The starting design was an antibody Fv modelled against a thioesterase family protein from Algiphilus. All structures and binding effects described here were predicted by computation, and none was measured.

Target sequence: MTTSSAATRERPPLTRTERPMVEPAHAPHRVSIAVRWGDMDALGHVNNARFFTYDEDVRLGFFNQLMAKDGRFWKDYGLILAHIGCDFVAQVRAPSTLEVCYGIARIGSKSFETRAFMYDQGALAARTKAVVVWYDYVAQATLAIPDEVRQRLQRYLLPDQGEAG

Starting design: VH: EVQLVQSGAEVKKPGSSVKVSCKASGYTLSSLALSWVRQAPGQGLEWMGVINLFFGEINYAQKFQGRVTITADESTSTAYMELSSLRSEDTAVYYCARRLTRSEDALGYWGQGTLVTVSS VL: NFMLTQPHSVSESPGKTVTISCTRSSGSDFLYFIQWYQQRPGSAPTTVIYEDDKRPSGVPDRFSGSIDSSSNSASLTISGLKTEDEADYYCQSYISITSRLVFGGGTKLTVL

Residues are numbered sequentially along each chain, not by an antibody scheme, and those of the binder are marked heavy or light.

The Fv sat across several target strands and their neighbouring loops, a surface rich in arginine and lysine. In CDR-H2, heavy F54 and F55 lay against a largely nonpolar patch around target L158, while heavy E57 formed a salt bridge with target R115. From CDR-H3, heavy D105 paired with target R106, which also had the like charge of heavy R99 nearby. CDR-L1 followed the target from G108 to S111, with light D29 bridging to target K110. In CDR-L3, light Y94 hydrogen bonded to target R106 and E113. Each variant was built from and compared with the reference, meaning the best design so far.

Light I95D, in CDR-L3, raised computed binding. Neither the isoleucine nor the aspartate kept a steady contact with the target, so direct contacts do not explain the gain. The pose shifted, which may point to an indirect effect on the loop, and extra negative charge may have suited this basic surface. The variant became the reference.

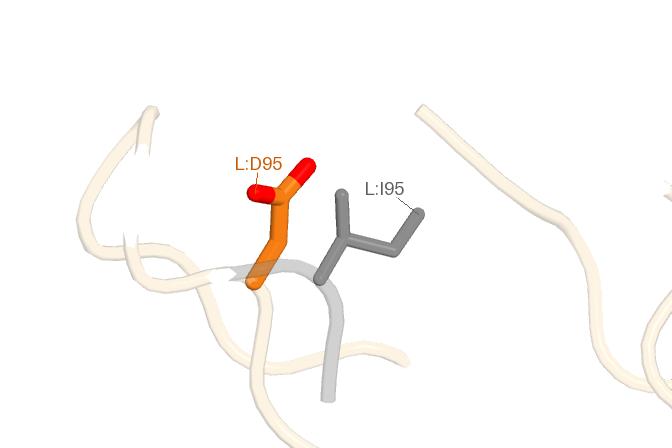
Light I95D, with the old side chain in gray and the new one in orange; target residues, blue in close-ups, are too distant to be drawn here. In every panel, a dashed line is a polar contact in that particular model; the discussion ignores those that don't recur across predictions.

With light L31D, in CDR-L1, computed binding stayed about level. The leucine had rested against target K110 and made backbone-to-backbone hydrogen bonds with target S109 and K110, whereas the aspartate only grazed that stretch. As the pose moved, light D29 and Y32 lost some contacts, but light F30 settled against target A82 and V133, perhaps compensating. The reference kept its leucine.

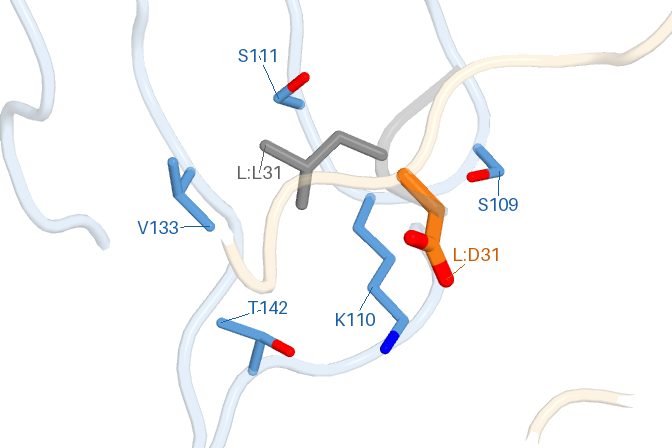
Light L31D beside target S109, K110, S111, V133 and T142.

The swap light F33Y was expected neither to help nor to hurt. Both rings lay against target G108 and S109, but where phenylalanine had pressed on target R150, tyrosine, with its added hydroxyl, formed a hydrogen bond. Light L31 also reached target V133. A new hydrogen bond often gains little because its partners must give up bonds to water, which may have applied here. The swap was not kept.

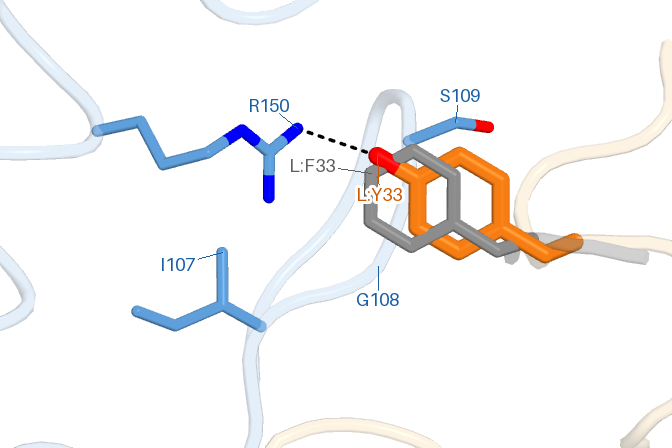
Light F33Y with target I107, G108, S109 and R150.

Light Y94H made little difference to computed binding. Tyrosine had contacted target R106 and E113 and hydrogen bonded to the glutamate. The smaller histidine ring stayed against target R106 and bonded to it instead, leaving E113 behind. Elsewhere, heavy S103 met target L157 and light S96 parted from target E113. One polar ring could apparently stand in for another, and the reference was unchanged.

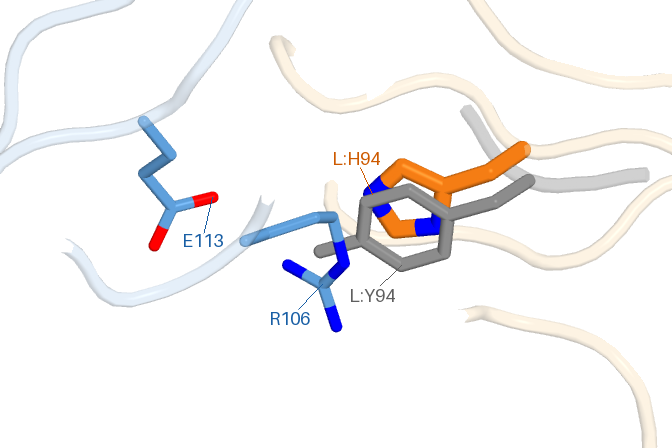
Light Y94H with target R106 and E113.

Heavy F55T sent computed binding down. The phenylalanine had nestled among target A105, R115, F117 and L158, with a backbone hydrogen bond to target R127. Threonine managed only a glancing touch on target R115, the pose shifted, and light S96 lost its contacts with target E113 and K129. A short, partly polar side chain probably could not cover the nonpolar surface that the ring had buried. Phenylalanine stayed.

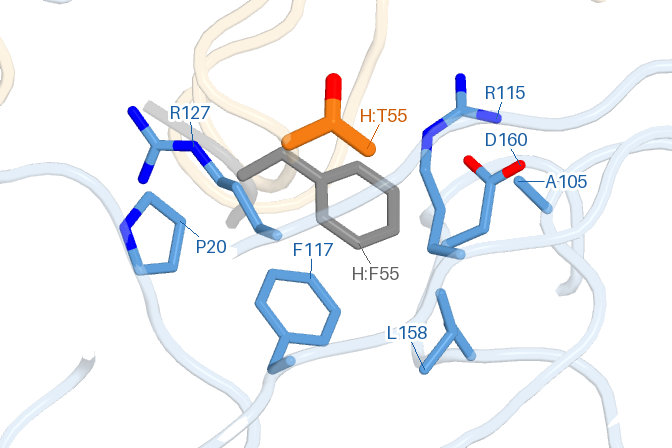
Heavy F55T among target residues including A105, R115, F117, R127 and L158.

Light Y94R was expected to hurt badly. The tyrosine had been seated against target R106 and E113, but the arginine variant could not be placed reliably on the target, so its contacts are unknown. One possible cause is crowding of positive charge, since target R106 already had heavy R99 close by. The variant was set aside.

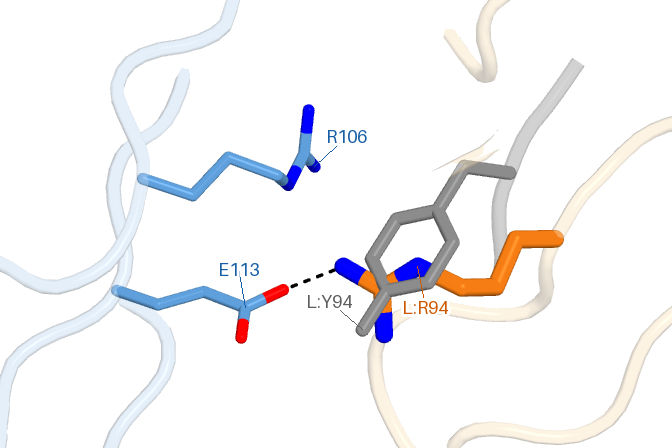
Light Y94R shown with target R106 and E113.

With light Y94K, computed binding fell steeply too. Again no trustworthy pose emerged to show what replaced the tyrosine's contacts with target R106 and E113. Lysine and arginine are both flexible and positive, while the tolerated histidine is a mostly neutral ring, suggesting that this reference coped poorly with a positive charge here. Tyrosine was retained.

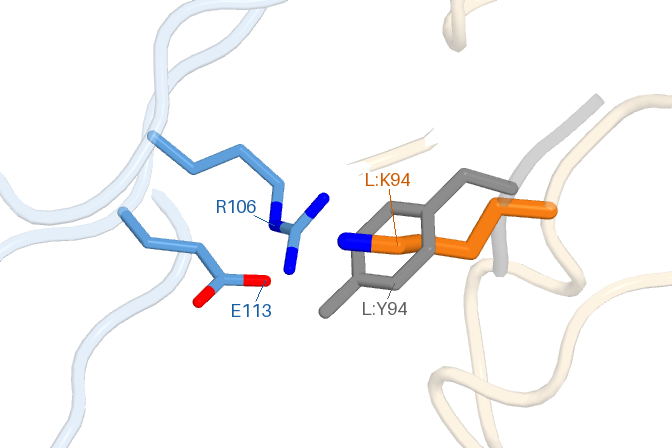
Light Y94K, laid onto the earlier design's pose, with target R106 and E113.

Light S96T left computed binding roughly where it was. This CDR-L3 serine had touched target E113 and V131 and made a backbone hydrogen bond to target K129, whereas threonine, larger by a methyl group, kept only V131. Meanwhile light L31 gained contacts, and light Y32 traded its hydrogen bond to target S111 for one to R106. Gains and losses seemed to cancel, and the swap was not carried forward.

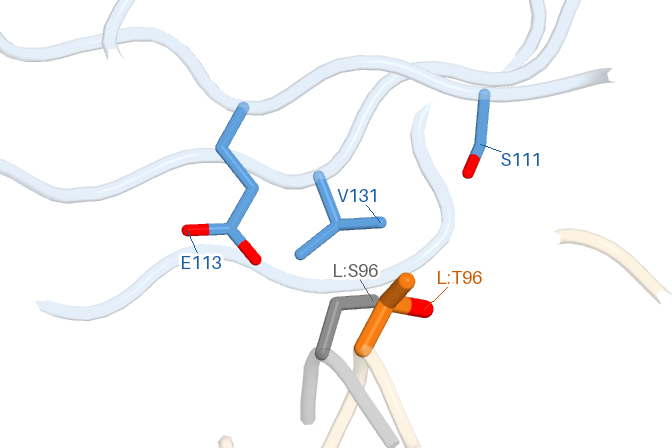
Light S96T near target S111, E113 and V131.

Light F33M brought no clear change in computed binding. Methionine covered target G108 and S109 as phenylalanine had, but did not reach target R150. Light L31 and Y32 lost hydrogen bonds to the target, while heavy S103 gained a contact with target L157. Together with the tyrosine variant, this suggested that several bulky side chains could serve at this CDR-L1 position. The reference stood.

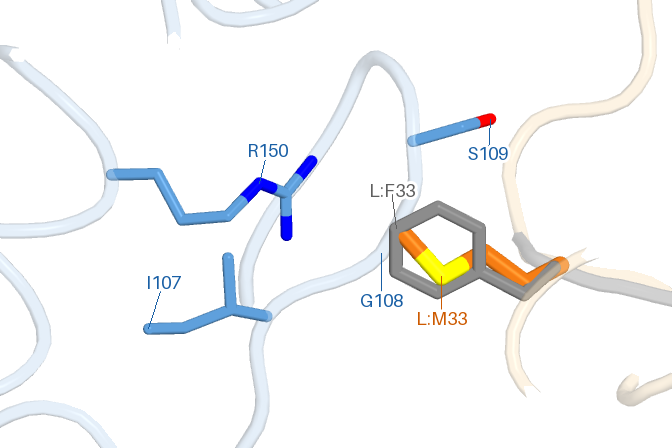
Light F33M alongside target I107, G108, S109 and R150.

Heavy F55N drove computed binding sharply down. Phenylalanine had fitted against target A105, R115, F117 and L158, but with asparagine the pose was too uncertain to assign contacts. Like threonine, a small polar side chain was probably a poor match for this mostly nonpolar patch. The swap was dropped.

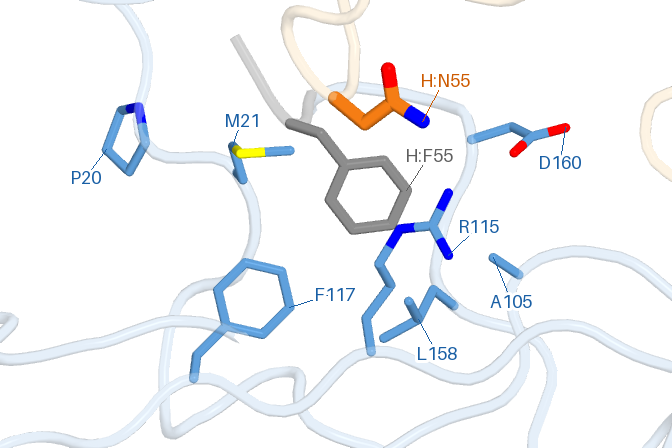
Heavy F55N with target residues including A105, R115, F117 and L158.

With light Y32D, in CDR-L1, computed binding went up. The tyrosine had lain against target R106, G108 and S111, hydrogen bonding to the serine. Aspartate preserved a hydrogen bond to target S111 and formed a salt bridge with target R106. Light Y94 and S96 gave up some contacts while light I97 met target A82. Pairing with the arginine's charge was probably worth more than covering it with a ring. This variant, carrying light I95D and Y32D, became the reference.

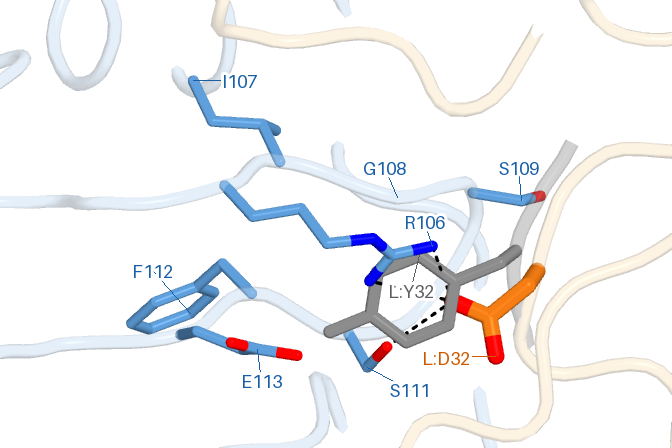
Light Y32D with target residues including R106, G108, S109 and S111.

Light Y94R, repeated on the new reference, left computed binding about the same. Tyrosine had leaned on target R106 and hydrogen bonded to target E113. In a shifted pose, arginine lay against target R106 despite their like charges and made a salt bridge with target E113. The newly added light D32 may have offset the crowded positive charge, an example of how a swap's effect can depend on its neighbours. The reference kept tyrosine.

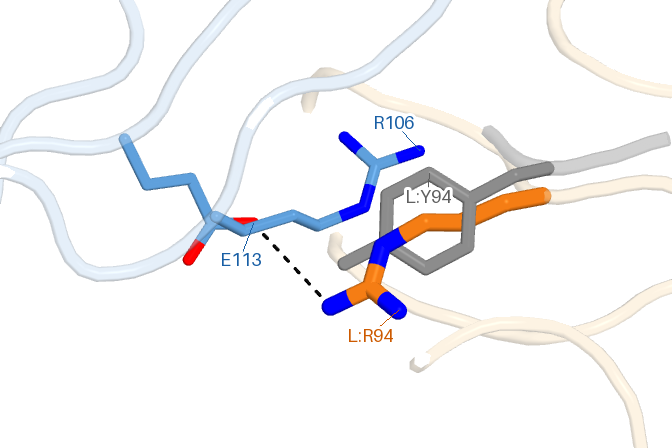
Light Y94R beside target R106 and E113.

Heavy L32Y, in CDR-H1, was expected to help. Neither residue touched the target consistently, but in CDR-H3, heavy R102 gained a hydrogen bond to the backbone of target P159, and heavy S103 came to rest on target I107. The larger ring may have acted indirectly by supporting that loop. This variant became the reference.

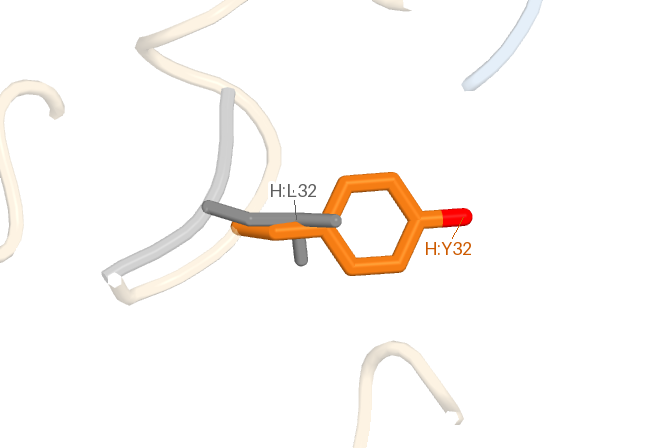
Heavy L32Y, with no target residue near enough to be drawn.

After heavy E57M, computed binding dropped a long way. Glutamate had formed salt bridges with target R115 and R127, whereas uncharged methionine merely brushed R115. The pose moved, heavy F55 lost its contacts with target F117 and R127, and heavy R102 exchanged its bond to target P159 for a salt bridge with D160. The negative charge probably helped anchor CDR-H2, and glutamate stayed.

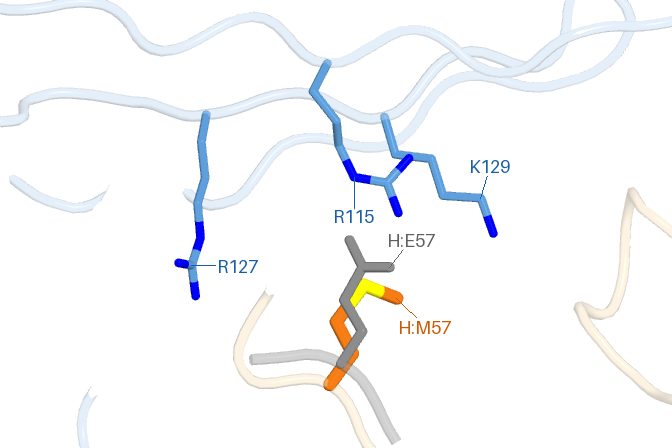
Heavy E57M with target R115, R127 and K129.

Light D29I was expected to hurt severely. Aspartate had paired with target K110, while isoleucine found no lasting partner, and light L31 no longer rested against that lysine. Light F30 gained a backbone hydrogen bond to target S109 and heavy R99 moved clear of target R106, but these changes apparently could not make up for the lost salt bridge. The swap was rejected.

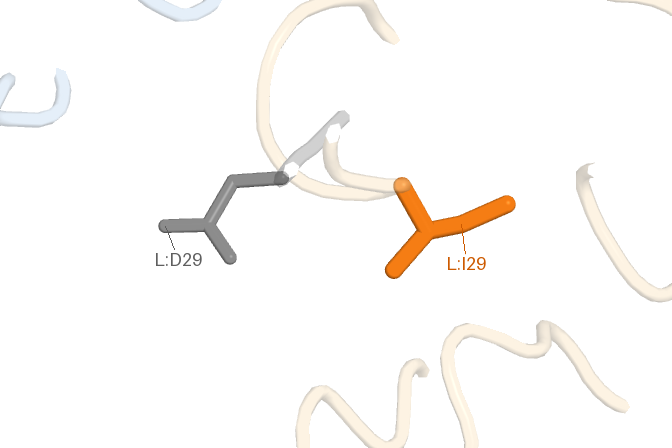
Light D29I, with the old binder laid onto the new pose and no target residue near enough to be drawn.

The best design carried light I95D, light Y32D and heavy L32Y. Its computed binding was far better than that of the start, and its interface was predicted with confidence.

Final design: VH: EVQLVQSGAEVKKPGSSVKVSCKASGYTLSSYALSWVRQAPGQGLEWMGVINLFFGEINYAQKFQGRVTITADESTSTAYMELSSLRSEDTAVYYCARRLTRSEDALGYWGQGTLVTVSS VL: NFMLTQPHSVSESPGKTVTISCTRSSGSDFLDFIQWYQQRPGSAPTTVIYEDDKRPSGVPDRFSGSIDSSSNSASLTISGLKTEDEADYYCQSYDSITSRLVFGGGTKLTVL

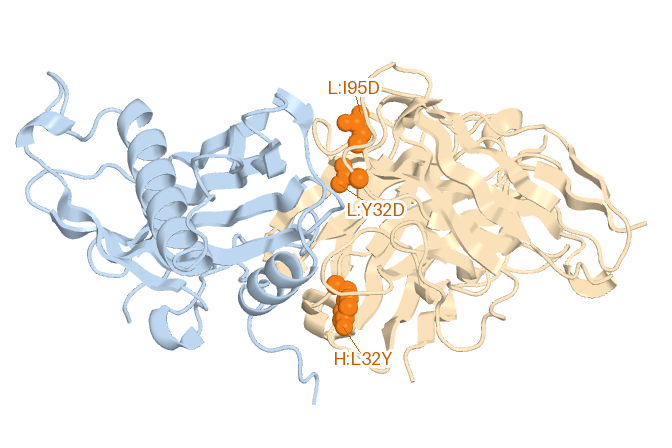
The whole final complex, with the target in pale blue, the binder in pale orange and the side chains that differ from the start as orange spheres.

For this target, the predictions favored acidic side chains facing its basic ones: heavy E57 at target R115 and R127, light D29 at target K110, and light D32 with heavy D105 at target R106. They also favored a large nonpolar ring at heavy 55, beside heavy F54, and a polar ring at light 94, while light 33 accepted several bulky side chains. Aspartate at light 95 and tyrosine at heavy 32 were preferred even without steady target contact. The swaps to avoid, by these predictions, were nonpolar replacements for heavy E57 or light D29, small polar residues at heavy 55, and a positive charge at light 94, where arginine was tolerated only once light D32 was present.